Substitutions in a nanobody designed against an OmpR/PhoB-type domain

The target is an OmpR/PhoB-type domain-containing protein from Sphingomonas.

Target sequence: MDSHCPHCGADQPDRVERFGLIVQRDPGAVYWKGIRYHRPPGEVETLYHLVRRGRASHLTLAMLTVGEDAETDVAKVRICRLRRWLRSLGGEVTISTERGWGYVLERALDANRR

Starting nanobody, numbered sequentially along the chain: QVQLQESGGGLVQAGGSLRLSCKASGITVSSYVMTWYRQAPGKERELVALIVPDGKTLTVDSVKGRFTISRDNVQNTVYLEMNNLKPEDTAVYYCNAMDTPTEEQYWGQGTQVTVSS

Predicted structure:
């Protein structure tokens, strides 16, 4: 069953999967290898967009901060925390930076290529 | 098919005001994330302000309190009201529309803003 995006108004899947990562919305949850993990709502939303399309632009991440106290680095902090969390799970899935555009969700083997 | 046309740029003295317009066709501005960017010579394009479909806005710190983004859904137009302009605001200003589900983006051709001291 699809959920509604509060910022854009479009219906979106309430559960997405990529590389074995599952992100669910309403209620927010992240699953890895059958285990449910609790992450802050902003991190769950960030990861949702990365999992759904495999990548997220800086503009998409900026959009997610609308209506929050506008600290300039919130999106970067969320990415930093997600990177650390993924590493703690074994690092099979990573978030790489695509300079000038945004972030890409990758398998570690793909990310290790030059 | 999708077209964004910026207008309202020009030469203005420091402390002055301008209102930029971005008239859209082929999309409905209330259904897209509408963003103003600017690019000064020799610098990277930077986000200035955006408005999301539900009407909430984000404005970057360097122009907060001076610039206001808004839209007119009847005219299908997005505005950037610029007050207390500074020479540092000199740039080409671009309108951007992003379809959030697909992340497809459309760009206007830009309008020049020049702020003289």
């Amino acid at each position: 069953m699809d959920s509604h995006c509060p910022h854009c108004g479009a219906d979106q899947p309430d559960r997405v999967e990529r590389f074995g990562l599952i992100v669910q919305r309403d209620p927010g949850a992240v699953y890895w290898k059958g285990i449910r993990y609790h992450r802050p709502p902003g991190e769950v939303e960030t990861l949702y967009h990365l999992v759904r399309r495999g990548r997220a632009s800086h503009l998409t991440l900026a959009m997610l901060t609308v209506g929050e106290d506008a600290e300039t680095d919130v999106a970067k902090v969320r990415i930093c925390r997600l990177r650390r969390w993924l590493r703690s799970l074994g690092g099979e899935v990573t978030i790489s930076t695509e300079r000038g555009w945004g972030y890409v969700l990758e398998r570690a083997l793909d990310a290790n290529r030059r | 098919q999708v077209q964004l046309q910026e207008s309202g740029g020009g030469l203005v003295q420091a402390g002055g005001s301008l209102r930029l317009s971005c008239k859209a066709s082929g999309i409905t501005v209330s259904s897209y994330v509408m963003t103003w960017y600017r690019q000064a010579p020799g610098k990277e394009r930077e986000l200035v302000a955006l408005i999301v479909p539900d009407g909430k806005t984000l404005t970057v710190d360097s122009v907060k309190g001076r610039f206001t983004i808004s839209r007119d859904n009847v005219q299908n137009t997005v505005y950037l009201e610029m007050n207390n302009l500074k020479p540092e605001d000199t740039a080409v200003y671009y309108c951007n529309a992003m379809d959030t589900p697909t992340e497809e983006q459309y760009w206007g051709q830009g309008t020049q803003v020049t702020v003289s001291s």

All structures and effects on binding described here are computed, and none has been tested by experiment.

Round 1 introduces L58F in the binder's CDR2, and predicted binding is greatly reduced. The original leucine only grazes target T65 and V66, and the variant cannot be placed reliably on the target. A rigid aromatic ring may fit poorly here, although such light contacts do not explain the size of the loss. The starting sequence remains the working design.

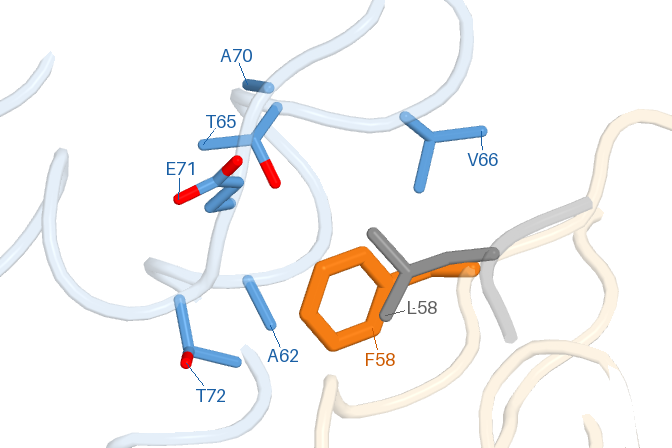
L58F near target T65 and V66, with the old side chain in gray, the new one in orange and target residues in blue. Each close-up shows one of several predicted models, with close polar atoms joined by dashes; the text follows the consensus of the predictions, so the two can differ.

Round 2 tests T100H/E103Q in CDR3. Predicted binding is improved, and both substitutions enter the working design. Binder H100 keeps the threonine's contacts with target C8 and M63 and also reaches C5. Binder Q103 retains the glutamate's hydrogen bonds to target T60 and the S57 backbone, adds others to the R55 backbone and S57 side chain, and rests against A56 and W101. An amide can donate as well as accept hydrogen bonds, which plausibly suits this site better than a carboxylate, but the gain cannot be divided between the two changes.

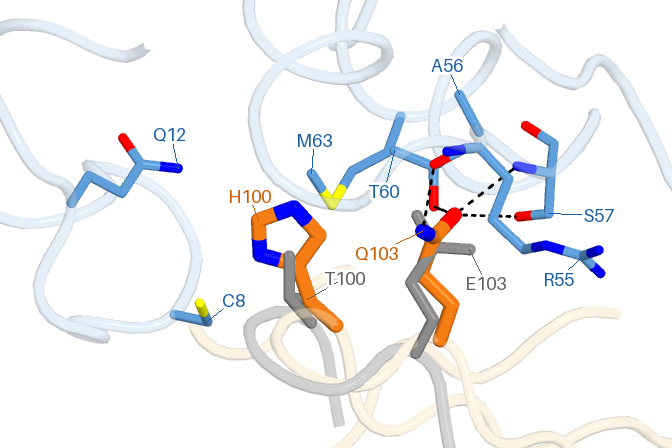
T100H/E103Q with target C8, R55, A56, S57, T60 and M63.

With L50Y/T57M in round 3, predicted binding is sharply reduced. Both CDR2 residues previously make only faint contact, L50 with target L59, A62, M63 and V66, and T57 with target V66. The variant has no dependable binding position. Either larger side chain could crowd this surface, and neither is kept.

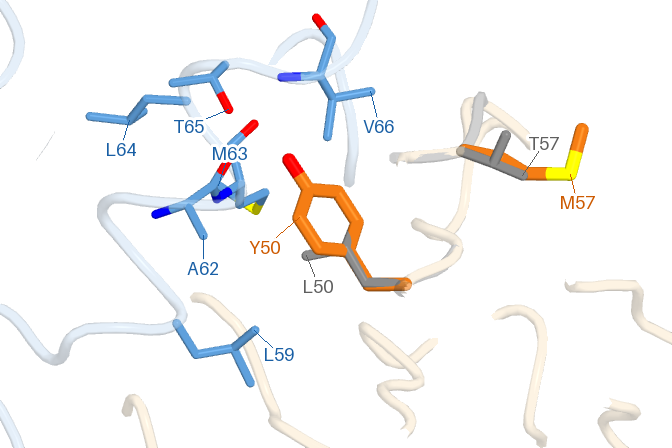
L50Y/T57M overlaid on the working design's pose, near target L59, A62, M63 and V66.

Round 4 combines V52E/L58G in CDR2 and leaves predicted binding much reduced. In the working design, V52 lies against target H7, M63 and V66, and L58 now sits against target T65 and V66. The variant yields no credible complex and is dropped. Placing a charge on a largely nonpolar patch and removing the leucine side chain are both plausible causes.

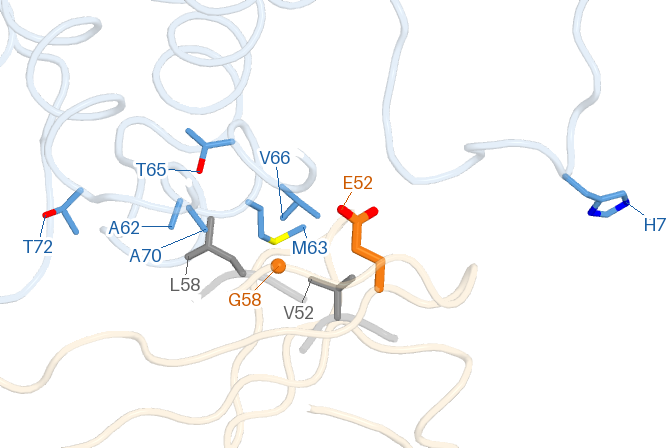
V52E/L58G with target H7, M63, T65 and V66.

In round 5, L58D alone leaves predicted binding greatly reduced. Aspartate replaces the hydrocarbon facing target T65 and V66 with a short, charged group, and the binding position becomes uncertain. Together with the phenylalanine result, this suggests that both shape and nonpolar character matter at binder position 58. Leucine stays.

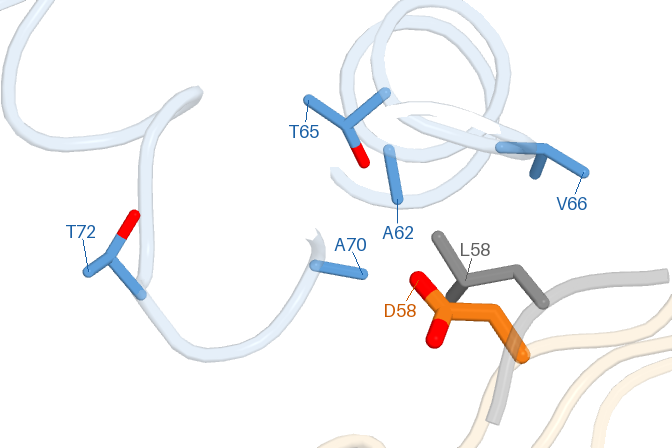
L58D beside target A62, T65 and V66.

Round 6 pairs L58Y with H100N, and predicted binding is again heavily reduced. The pair alters both the CDR2 contact with target T65 and V66 and the CDR3 contact with target C5, C8 and M63, and no reliable complex emerges. Since another aromatic residue at binder position 58 is enough to cause such a loss, little can be inferred about the asparagine. Both are discarded.

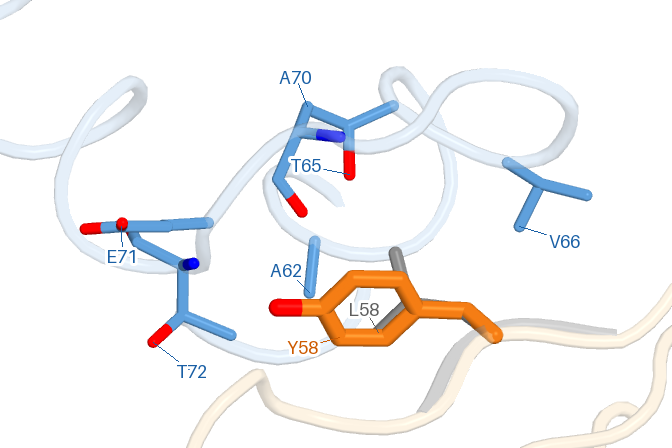
L58Y overlaid on the working design's pose, near target T65 and V66.

For V33F/Q103S in round 7, predicted binding is strongly reduced. Binder V33, in CDR1, touches target L59 and M63, while binder Q103 makes hydrogen bonds to target R55, S57 and T60. The variant does not settle convincingly on the target and is set aside. Serine is probably too short to span the glutamine's partners, though this round cannot exclude an effect of the phenylalanine.

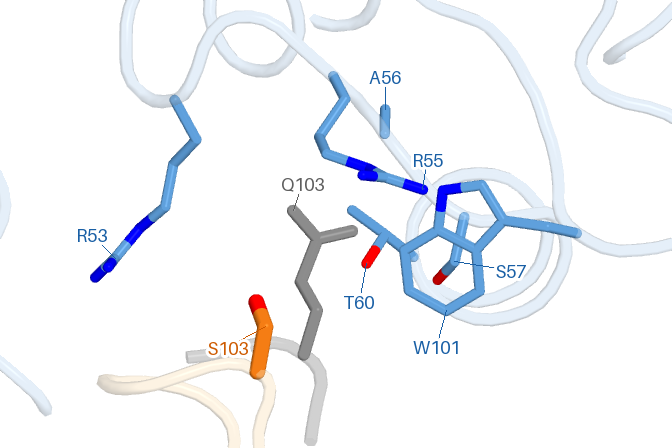
Q103S with target R55, A56, S57, T60 and W101.

Round 8 makes K56W/Q103D. Predicted binding is far reduced, so the working design stands. Tryptophan adds bulk where binder K56, in CDR2, meets target V66, and aspartate shortens the side chain at position 103 while removing its hydrogen-bond donor. No trustworthy complex remains to distinguish these effects, but the result is consistent with a need for glutamine's reach.

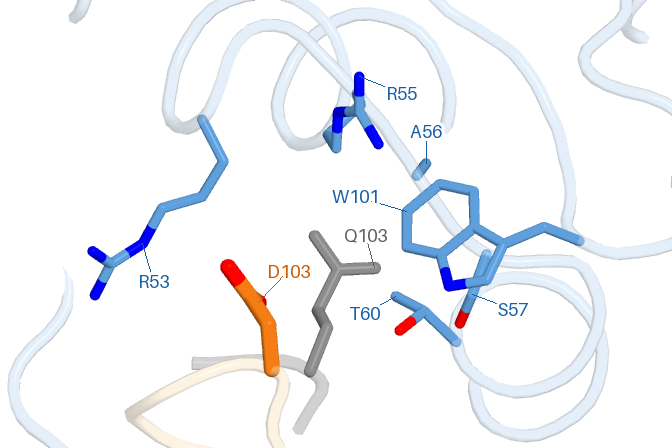
Q103D overlaid on the working design's pose, near target R55, S57 and T60.

Predicted binding is essentially unchanged by V52A in round 9. Alanine keeps the valine's contact with target M63 but gives up H7 and V66. Elsewhere, binder T57 gains a backbone hydrogen bond with target G67, and binder V60 meets target T72, which may offset the lost packing. Valine is retained.

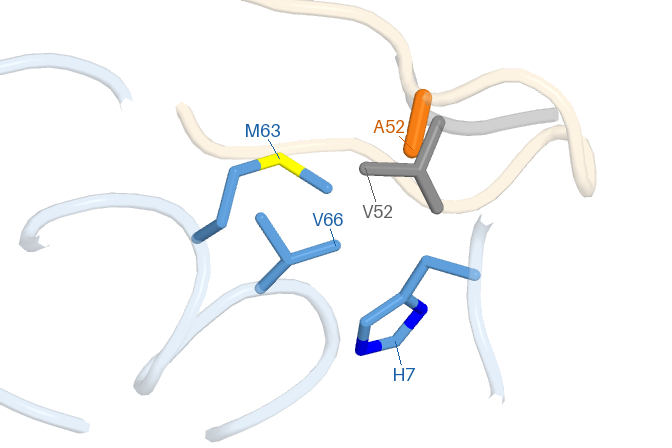
V52A with target H7, M63 and V66.

Round 10 tries P53T/P101I, with predicted binding about unchanged. In CDR2, threonine loses the proline's contacts with target H7 and C8. In CDR3, isoleucine loses target A10 but keeps the hydrogen bond to target R53, which uses the binder's backbone. Binder Q103 packs closer to target T60, while binder K56 and H100 lose contact with target V66 and M63, respectively. Neither proline appears essential, but the pair offers no advantage and is not adopted.

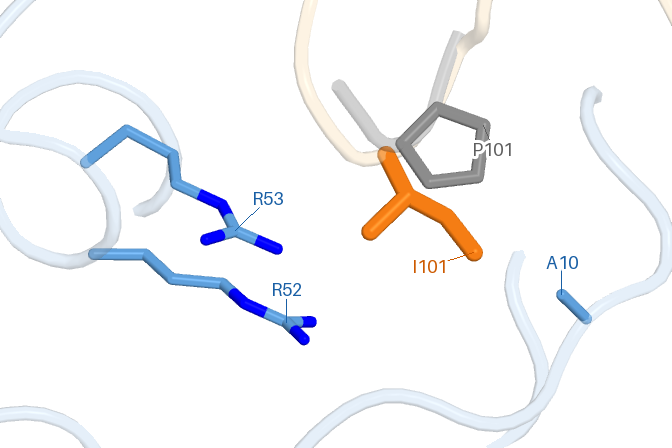
P101I near target A10, R52 and R53.

After T35A in round 11, predicted binding is improved, and the substitution joins the working design. This CDR1 position touches target L59 both before and after the change. Binder L50 now packs firmly against target L59 and A62, while binder V52 loses target V66. A smaller side chain without a hydroxyl may let the target's helix settle more closely against the neighboring nonpolar residues.

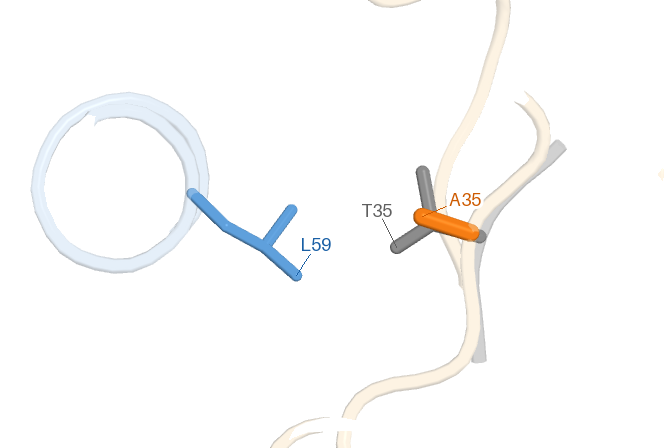
T35A beside target L59.

Round 12 substitutes V52P, and predicted binding is effectively unchanged. Proline touches target H7 and M63 just as valine does, although binder K56 loses its contact with target V66. Valine, alanine and proline thus all appear acceptable, suggesting that this position accommodates several compact nonpolar residues. The working design keeps valine.

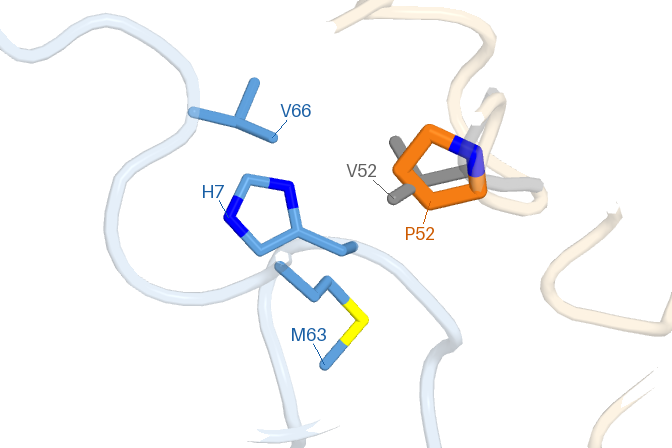
V52P with target H7, M63 and V66.

Round 13 brings together V33F/D54Y. Predicted binding is improved, and both are carried forward. Binder F33 contacts target C8 and M63, whereas the valine at this stage touches only target L59. In CDR2, D54 engages only target H7. Y54 gives up the side-chain hydrogen bond to H7 but keeps the backbone one, lies along target P6, H7, C8 and G9, and hydrogen-bonds to the G9 backbone. Binder framework residues Y37 and L47 also reach target L59, and binder L50 reaches target V66, while binder V52, P53 and M98 lose target M63, H7 and T60, respectively.

The two rings probably help by covering more of the target's N-terminal segment, though their separate contributions are unknown. The acceptance of F33 points toward Q103S as the problem in round 7, with the caveat that the surrounding sequence now differs.

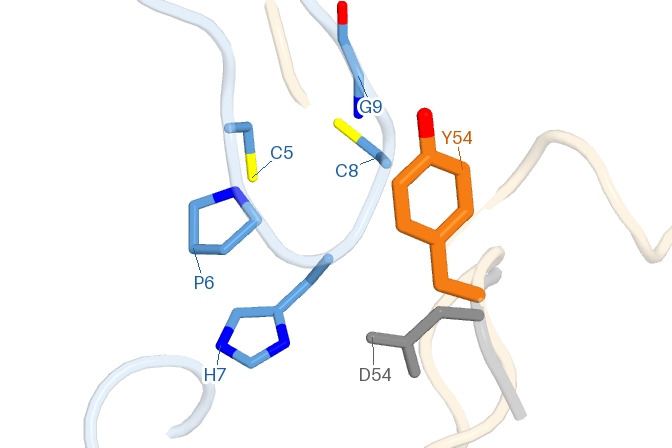
D54Y along target C5, P6, H7, C8 and G9.

With Y54S/H100T in round 14, predicted binding is greatly reduced. Binder S54 keeps only its packing and backbone hydrogen bond with target H7, and binder T100 holds target C8 but loses C5 and M63. Binder L50 also loses target V66. New interactions of binder F33 with target L59 and of the binder T102 backbone with target R55 evidently do not compensate. Both smaller residues cover less of the same target segment, a likely reason for the loss, and the pair is rejected.

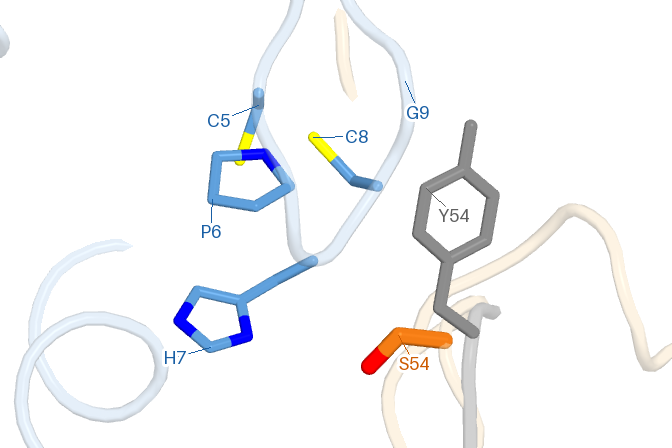
Y54S with target P6, H7, C8 and G9.

Round 15 examines L50Y/Y54F, for which predicted binding is severely reduced. The variant has no well-defined position on the target and is not kept. Phenylalanine lacks the hydroxyl that bonds to the target G9 backbone, while tyrosine enlarges a binder residue already resting against target L59, A62 and V66. L50Y is shared with round 3, which makes crowding a reasonable suspect and leaves the value of the Y54 hydroxyl unresolved.

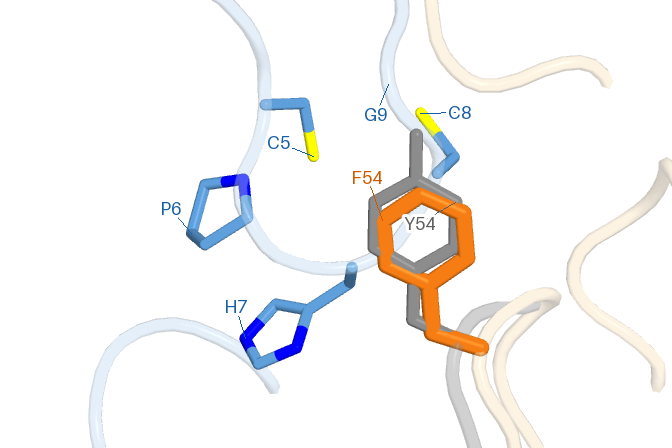
Y54F with target P6, H7, C8 and G9.

In round 16, L58M/D99E leaves predicted binding much reduced. Methionine replaces the branched side chain against target T65 and V66, whereas binder D99, in CDR3, has no persistent target contact to lose. The complex cannot be modeled with confidence, so the responsible change is unclear. Neither is adopted.

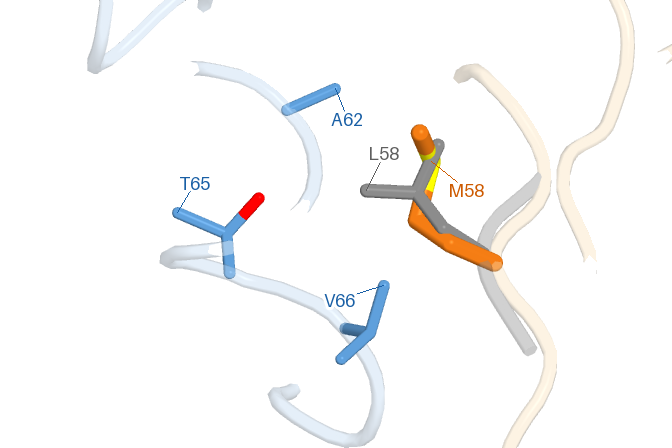
L58M overlaid on the working design's pose, near target A62, T65 and V66.

Round 17 tests D99E by itself, and predicted binding is greatly reduced. The charge is conserved and the side chain grows by just one methylene, yet no reliable complex is obtained. Target contacts do not explain this result; the aspartate, which is retained, may help shape CDR3. Because D99E suffices for a large loss, round 16 says little about methionine at binder position 58.

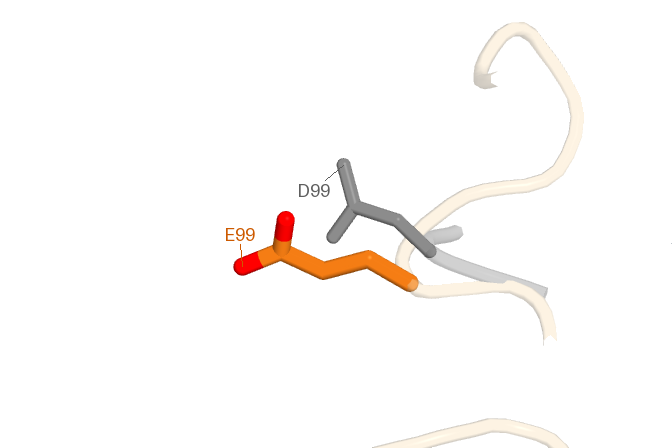
D99E overlaid on the working design's pose, with no target residue close enough to be drawn.

Round 18 introduces L50N/N96T. Predicted binding is substantially reduced, and the pair is discarded. Binder N50 keeps target L59 but loses A62 and V66, while CDR3 position 96 only brushes target L59 with either residue. Binder F33 gains target H7 and L59, and binder V52 trades target V66 for M63, but binder L58 and H100 lose target T65 and M63, respectively. A polar amide on this nonpolar surface is the likelier cause, although it is not tested alone.

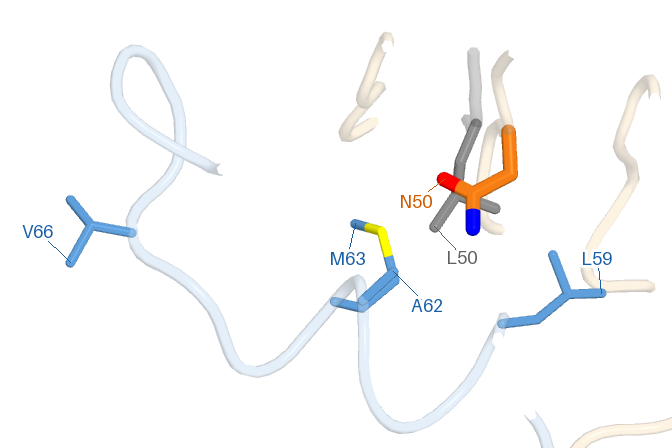
L50N with target L59, A62, M63 and V66.

The best design overall is the one from round 13, carrying V33F/T35A/D54Y/T100H/E103Q. Its predicted binding is greatly improved over the start, and its interface is modeled with confidence.

Final sequence: QVQLQESGGGLVQAGGSLRLSCKASGITVSSYFMAWYRQAPGKERELVALIVPYGKTLTVDSVKGRFTISRDNVQNTVYLEMNNLKPEDTAVYYCNAMDHPTQEQYWGQGTQVTVSS

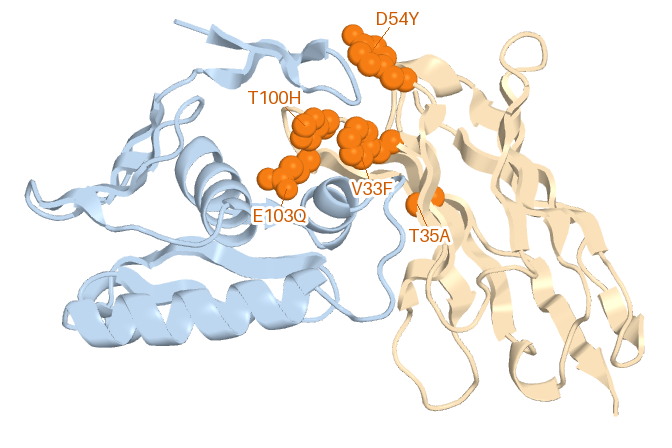
The whole final complex, with the target in pale blue, the binder in pale orange and the side chains that differ from the start as orange spheres.

The predictions favor a binder that covers the target's nonpolar surface at L59, A62, M63 and V66 with well-fitted side chains. This means a small alanine at binder position 35 and leucines at 50 and 58, with binder Y37, L47 and M98 also gathered around target L59. Against the target's C5 to G9 segment and neighboring M63, they favor the rings of binder F33, Y54 and H100, although each was gained as part of a pair. At the polar site formed by target R55, S57 and T60, the preferred residue is glutamine at binder position 103, which is long and can both donate and accept hydrogen bonds. Binder position 52 accepts compact nonpolar residues, and the prolines at 53 and 101 appear replaceable.

The predictions most clearly disfavor phenylalanine or aspartate at binder position 58 and glutamate at 99, the latter despite that position's lack of steady target contact. On the weaker evidence of paired substitutions, they also argue against a bulky or polar residue at binder position 50, a negative charge at 52, and shorter side chains at 54, 100 and 103.